Designing a minibinder against Peroxin-5

The surface that the binder covers on Peroxin-5, the import receptor for peroxisomal proteins, is a largely hydrophobic helical stretch with an adjoining loop. The binder, 83 residues long, meets it mainly through its first and third helices.

Target sequence: MSPEDADVHIVLGVLYNLSREYDKAIASFKTALQLKPQDYSLWNKLGATQANSIQSADAVLAYQQALDLKPNYVRAWANMGISYANQVILVWHNDRSIMLLTV

Starting binder: MLEVLKEFLEFNEEMAEEYKKDYEDEAKDIFEELEELFEELRKILDGSTEEDLPKEEARELVSKITYQAQKLVAIIEKHEPDD

Structure prediction before any mutation:
């Protein structure tokens, strides 16, 4: 339909994300992306919401879509880097837990 | 852990390469430090197995690379705000 319908879903996505209702925010942003699939900032917003809900692998995929649309989108590069760094930290915590159990 | 560290390294190398020509002069010290850190982490990854990975050294390199990458982003955002 019209781009105005996408705007409603974008606003809902932002509000749900601020309310920490991440599943609803993700659904809203995905609906908006069906209407505006070329909007690289929406892909970045989806990725950020997925990162907030500890879906780091899905967040990386969304950020990659943003970078495919705009390779010089520095915010998406930065957010994707944080997601990779967080994955490293999670592996470290798991290793430390395993080491503590074996002592 | 080796796979996660390899993905981390490759991603940060791609980011640095994307912006090097445009910011090489302004962020010269950052790019020089990143290239040194990338080489150090790559040596660890190439020389290690999962069993003998020097985890504390790798953790330190991840922290240093992340810090330099964030400084680079700050410079780029001042000149090319995207959001």
């Amino acid at each position: 339909m019209s781009p105005e319908d996408a705007d409603v879903h974008i606003v809902l996505g932002v509000l749900y994300n601020l309310s920490r209702e991440y599943d609803k925010a993700i659904a809203s942003f995905k609906t908006a992306l069906q209407l505006k699939p070329q909007d690289y900032s929406l892909w970045n917003k989806l990725g950020a919401t997925q990162a907030n809900s500890i879906q780091s692998a899905d967040a990386v995929l969304a950020y990659q879509q943003a970078l495919d649309l705009k390779p010089n989108y520095v915010r998406a590069w930065a957010n994707m880097g944080i997601s990779y760094a967080n994955q490293v930290i999670l592996v470290w915590h798991n290793d430390r837990s395993i080491m503590l159990l074996t002592v | 852990m080796l796979e996660v560290l390899k993905e981390f390294l490759e991603f940060n190398e791609e980011m640095a390469e994307e912006y090097k020509k445009d910011y090489e002069d302004e962020a010269k010290d950052i790019f020089e430090e990143l290239e040194e850190l990338f080489e150090e982490l790559r040596k660890i990854l190439d020389g290690s197995t999962e069993e003998d990975l020097p985890k504390e050294e790798a953790r330190e390199l991840v922290s240093k690379i992340t810090y330099q990458a964030q400084k680079l982003v700050a410079i780029i955002e001042k000149h090319e705000p995207d959001d």

All structures and effects here are computed by a predictive model, and none has been confirmed by experiment. Each mutant is compared with the baseline, the best design up to that point. Changes are always in the binder, and the residues they contact belong to the target.

What does M1V/E77M do, given that Met1 rests on the target's Val91 and Trp92, and Glu77 in helix 3 forms a salt bridge with Arg75?

Prediction: The mutant ranks about level, so the baseline stays. Val1 keeps both contacts, while Met77 gives up the salt bridge and lies against Val74. New packing may offset the lost charge pairing.

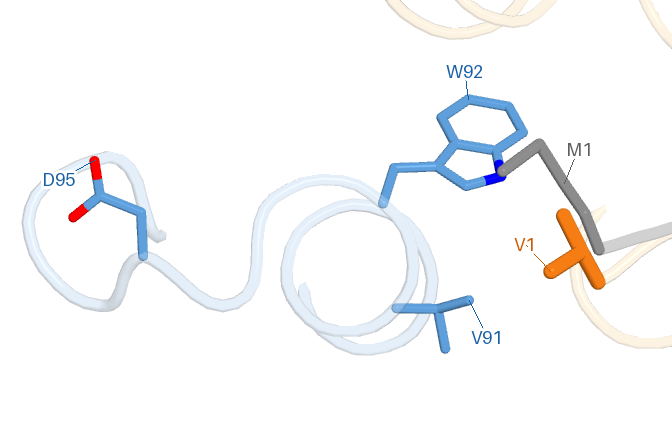
M1V beside target Val91, Trp92 and Asp95, with the old side chain gray, the new one orange and target residues blue. Dashes in these pictures mark polar contacts in a single prediction; a bond that most other predictions lack is treated as absent in the text.

In helix 1, Leu5 touches Val88 and Trp92, while Tyr19 lies against Asn72, Val74 and Trp77 and hydrogen-bonds to the backbone of the first two. What follows from L5R/Y19D?

Prediction: Predicted affinity is lower, and the mutant is dropped. The model cannot place it reliably on the target. Both changes put charge where uncharged side chains were packed, and either could be responsible.

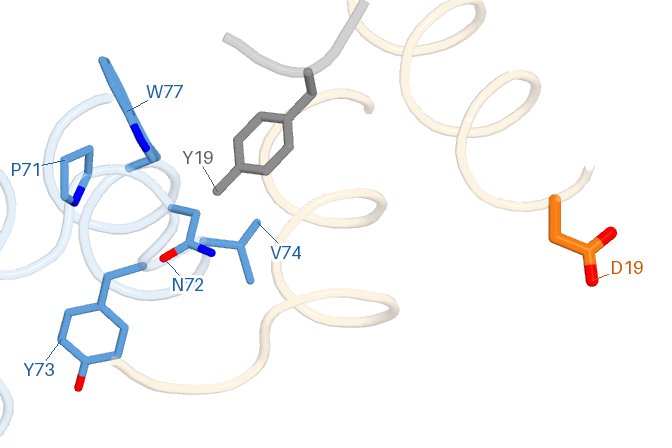
Y19D, overlaid on the earlier pose, near target Asn72, Val74 and Trp77.

Met1 and helix 3's Arg59 both lean on the target's Trp92, and Met1 also meets Val91. How does M1W/R59A compare?

Prediction: The score is essentially unchanged, as is the baseline. Trp1 touches only Val91, and Ala59 still reaches Trp92. Neither original side chain appears essential.

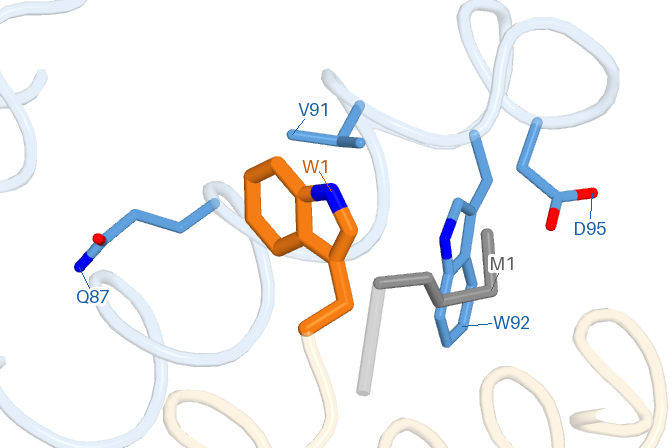
M1W beside target Val91 and Trp92.

Val4 in helix 1 contacts Gln87 and Val88. What is the effect of V4A?

Prediction: This change is expected to enhance affinity and enters the baseline. Ala4 touches only Val88. The contacts do not explain the gain, though alanine favors a helix more than valine does and may fit more easily.

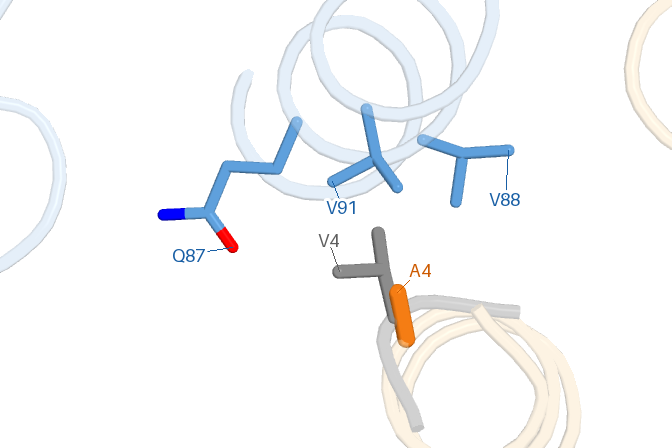
V4A near target Gln87, Val88 and Val91.

What about M15F/D83N, where Met15 in helix 1 rests on Trp77 and the terminal Asp83 has no stable partner in this baseline?

Prediction: The mutant is superior by the score, and both changes are carried forward. Phe15 spans Val74 and Trp77. Asn83 hydrogen-bonds to the backbone of Asn72 and Val74 and nestles against Tyr73 and Val74. Its amide can donate hydrogen bonds where aspartate cannot, which may help secure the binder's tail, but this pair does not separate the two contributions.

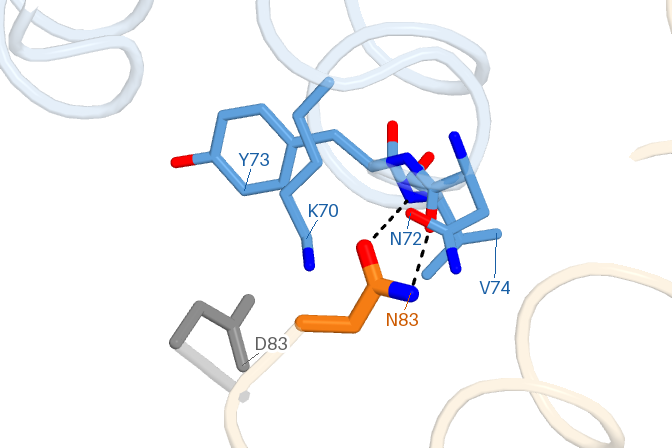
D83N, with the old binder overlaid on the new pose, near target Asn72, Tyr73 and Val74.

Lys55 in helix 3 lies on Trp92, and Asn83 holds the target backbone at Asn72 and Val74. How does K55R/N83Q fare?

Prediction: Predicted affinity is similar, and neither change is kept. Arg55 trades Trp92 for a salt bridge with Asp95, and Gln83 reproduces the asparagine's contacts. Either amide seems to serve at the tail.

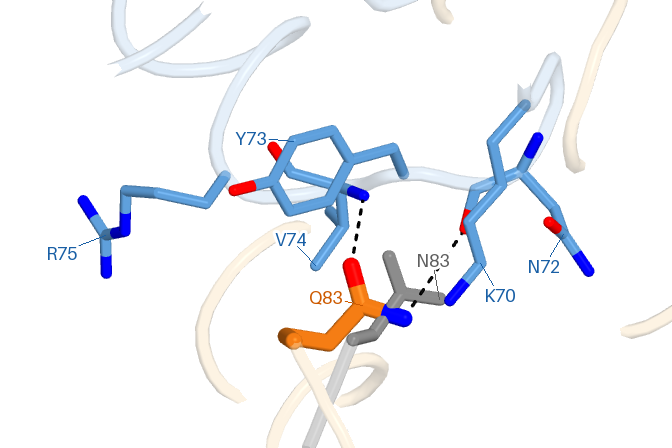
N83Q beside target Asn72, Tyr73 and Val74.

Phe15 touches Val74 and Trp77, and Ala58 in helix 3 sits against Trp92. What happens with F15Y/A58S?

Prediction: A predicted loss leaves the baseline in place. Tyr15 keeps only Trp77, Ser58 stays on Trp92, and the binder's Val73 loses the target's Ala78. Each change adds a hydroxyl at a nonpolar contact, plausibly without a partner to repay the cost of shedding water.

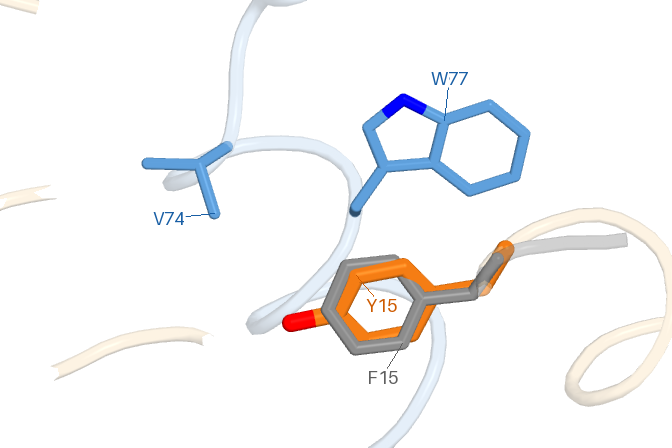
F15Y beside target Val74 and Trp77.

Tyr19 hydrogen-bonds to the Asn72 backbone and packs against Asn72, Val74 and Trp77, while Lys55 rests on Trp92. Where does Y19F/K55Q rank?

Prediction: It ties with the baseline and is not adopted. Phe19 loses the hydrogen bond but retains the packing, and Gln55 still meets Trp92. The ring at 19 probably matters more than its hydroxyl.

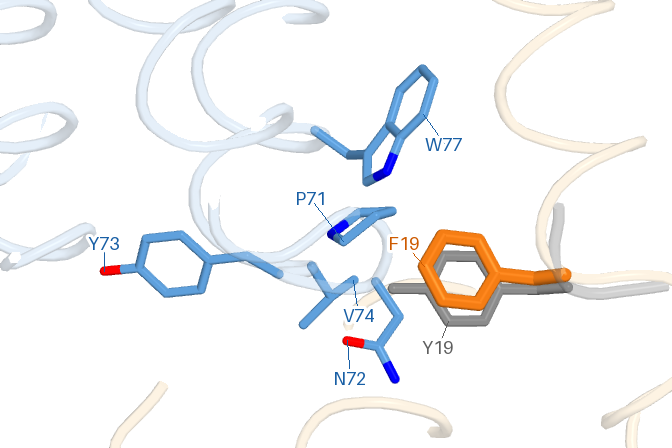
Y19F near target Asn72, Val74 and Trp77.

Arg59 now only grazes the target's His93. What does R59M bring?

Prediction: Predicted affinity is higher, and Met59 joins the baseline. It settles against Val88, Ile89 and Trp92, although the binder's Phe15 and Asn83 stop packing against Val74. A long, uncharged chain likely fills this hydrophobic patch in a way that charged arginine and short alanine do not.

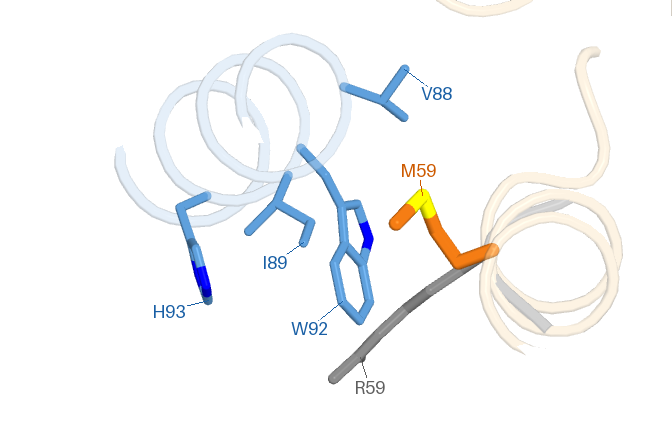
R59M among target Val88, Ile89, Trp92 and His93.

Leu5 contacts Val88, and Phe11, midway along helix 1, covers Trp77, Met80, Gly81 and Tyr84. What comes of L5I/F11T?

Prediction: The mutant ranks far worse and is discarded. No dependable bound arrangement emerges. Threonine is probably too small to replace the ring, and both new residues branch near the backbone, which can weaken a helix.

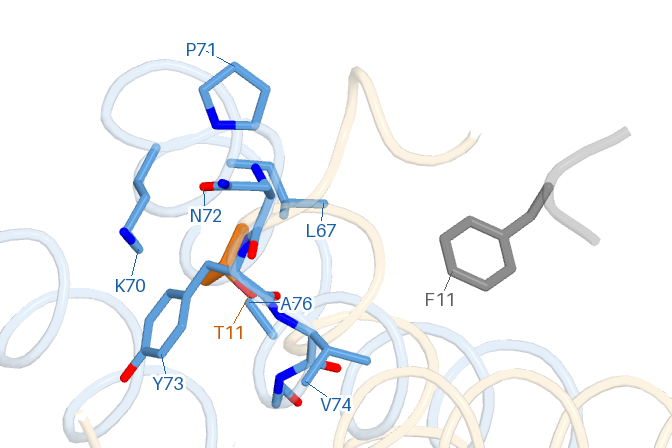
F11T, overlaid on the earlier pose, with target Leu67 and Lys70 through Ala76.

Phe11 covers those same four residues, and Glu18, farther along helix 1, touches Trp77. How does F11H/E18M score?

Prediction: The pair gives a predicted gain and becomes the baseline. His11 preserves all four contacts and adds hydrogen bonds to the backbone of Trp77 and Gly81. Met18 reaches Pro71 and Asn72 as well as Trp77. Glycine leaves backbone exposed, which may suit a compact polar ring, but methionine's wider packing could equally account for the result.

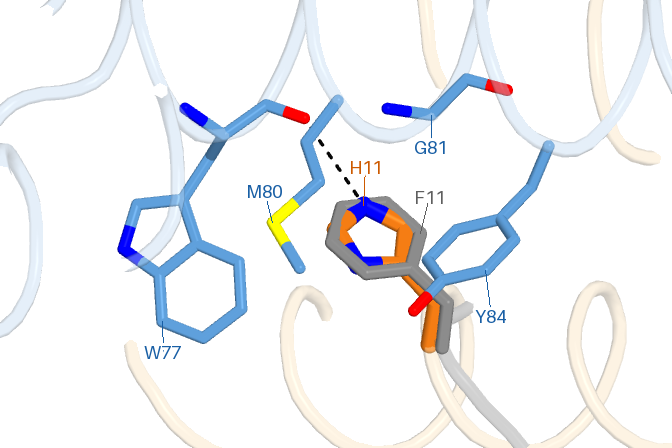
F11H against target Trp77, Met80, Gly81 and Tyr84.

What is the effect of F8S/Y19P, when Phe8 in helix 1 rests on Tyr84 and Ala85, and Tyr19 on Asn72, Val74 and Trp77?

Prediction: It is expected to reduce affinity sharply, so the baseline stands. The model finds no convincing placement. Two aromatic contacts disappear at once, and proline may also distort the helix.

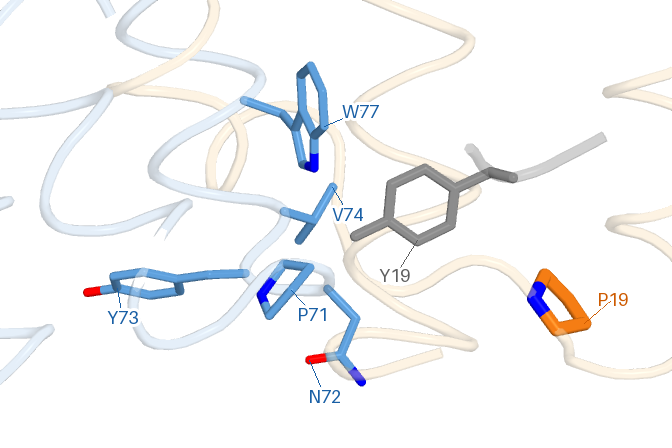
Y19P, overlaid on the earlier pose, near target Asn72, Val74 and Trp77.

His11 hydrogen-bonds to the backbone of Trp77 and Gly81, and the binder's Val73 in helix 3 touches Val74 and Ala78. What does H11W/V73L do?

Prediction: The mutant is far inferior by the score and is set aside. Trp11 keeps the bond to Trp77 and reaches Leu67, but loses Gly81 entirely. Leu73 retains valine's partners. Extra bulk at either site may disturb the fit, since the binder's Phe15 also loses Val74 and its Met18 loses Asn72.

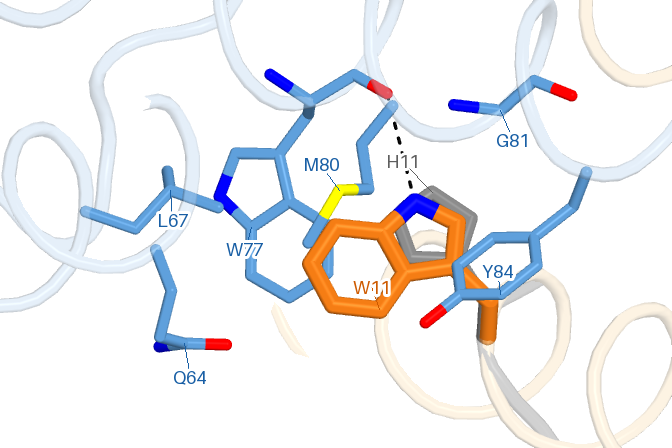
H11W near target Leu67, Trp77, Met80, Gly81 and Tyr84.

Phe15 lies against Val74 and Trp77 in this baseline. What does F15M do by itself?

Prediction: The ranking barely moves, and Phe15 stays. Met15 touches only Trp77, so the additional contact with Val74 seems to count for little. This hints that Asn83 drove the earlier M15F/D83N gain, although the background has since changed.

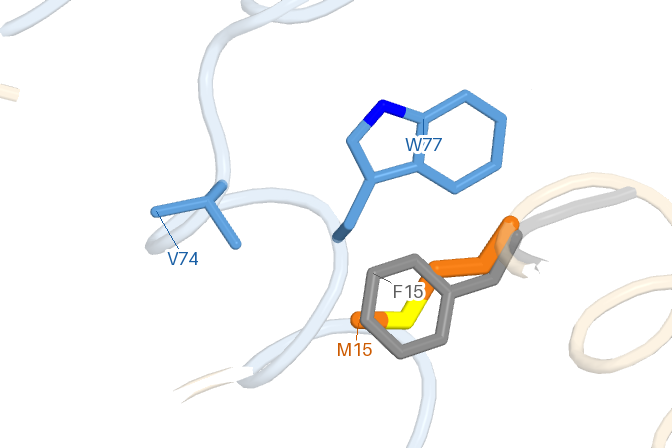
F15M beside target Val74 and Trp77.

Glu14 in helix 1 also touches Trp77. What follows from E14A?

Prediction: Predicted affinity is about the same, and the baseline keeps Glu14. Alanine still reaches Trp77, suggesting that the acidic group contributes little.

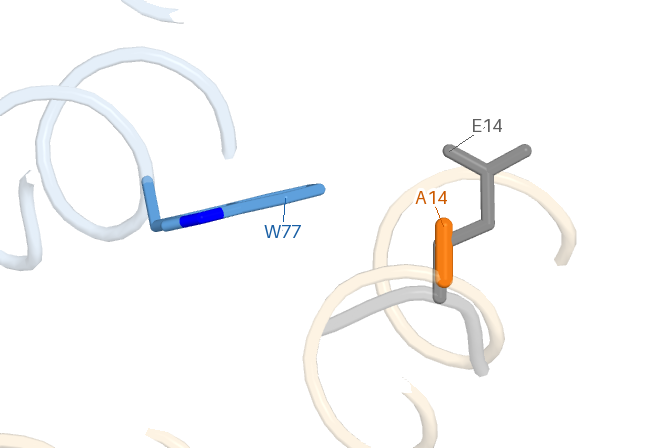
E14A beside target Trp77.

Phe15 contacts Val74 and Trp77, while the binder's Glu77 pairs with the target's Arg75. How does F15M/E77L compare?

Prediction: It ranks better, and both changes are kept. Met15 again touches only Trp77. Leu77 packs against Val74 and Arg75, and the binder's Pro81 and Asn83 gain backbone hydrogen bonds to Arg75. Because F15M alone was neutral, E77L is the likely source. Hydrophobicity may not be the whole reason: Met77, tried with M1V in the starting design, reached only Val74 and brought no predicted gain.

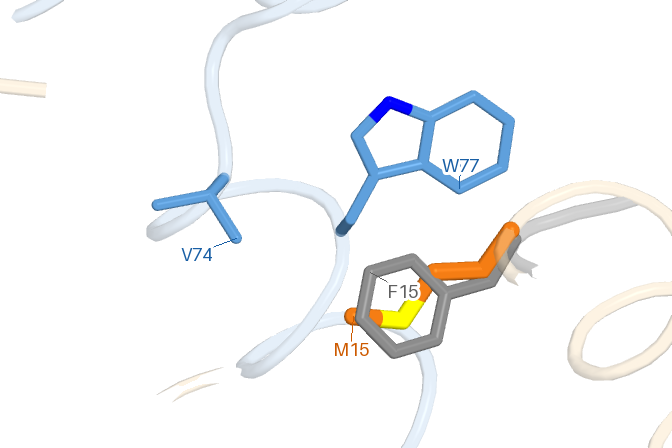
F15M, as paired with E77L, beside target Val74 and Trp77.

That mutant is the best design overall. It carries V4A/F11H/E18M/R59M/E77L/D83N, with position 15 back at methionine, and it ranks far better than the start, with a confidently modelled interface.

Final binder: MLEALKEFLEHNEEMAEMYKKDYEDEAKDIFEELEELFEELRKILDGSTEEDLPKEEAMELVSKITYQAQKLVAIILKHEPDN

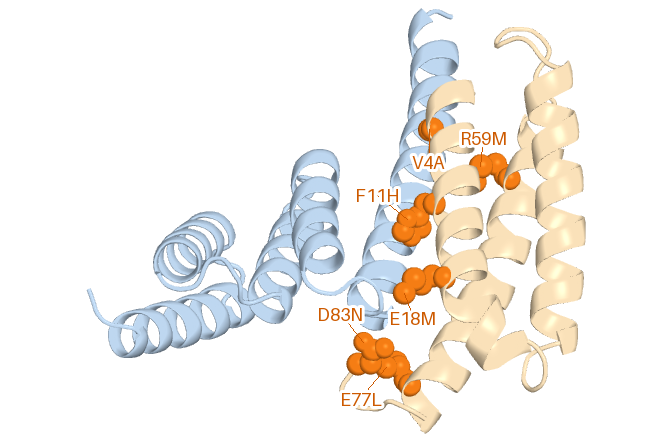
The final complex, with the target pale blue, the binder pale orange and side chains that differ from the start as orange spheres.

What does this target want from a binder? The predictions favor a first helix that lays rings along the target: Phe8 on Tyr84 and Ala85, a compact ring such as His11 over Trp77 and Gly81, and tyrosine or phenylalanine at 19 beside Asn72 and Val74. Around these they favor a small Ala4, leucine at 5, methionine or phenylalanine at 15, and methionine at 18. Helix 3 does best with Met59 on the Val88, Ile89 and Trp92 patch and Leu77 against Val74 and Arg75, while the tail suits an amide at 83 that bonds to the target's loop backbone. Binder positions 1, 14 and 55 look tolerant.

The changes to avoid were all tested in pairs, so individual blame is uncertain. The predictions disfavor charge at 5 and 19, hydroxyls at 15 and 58, extra bulk at 11 and 73, and above all the removal of the rings at 8, 11 and 19.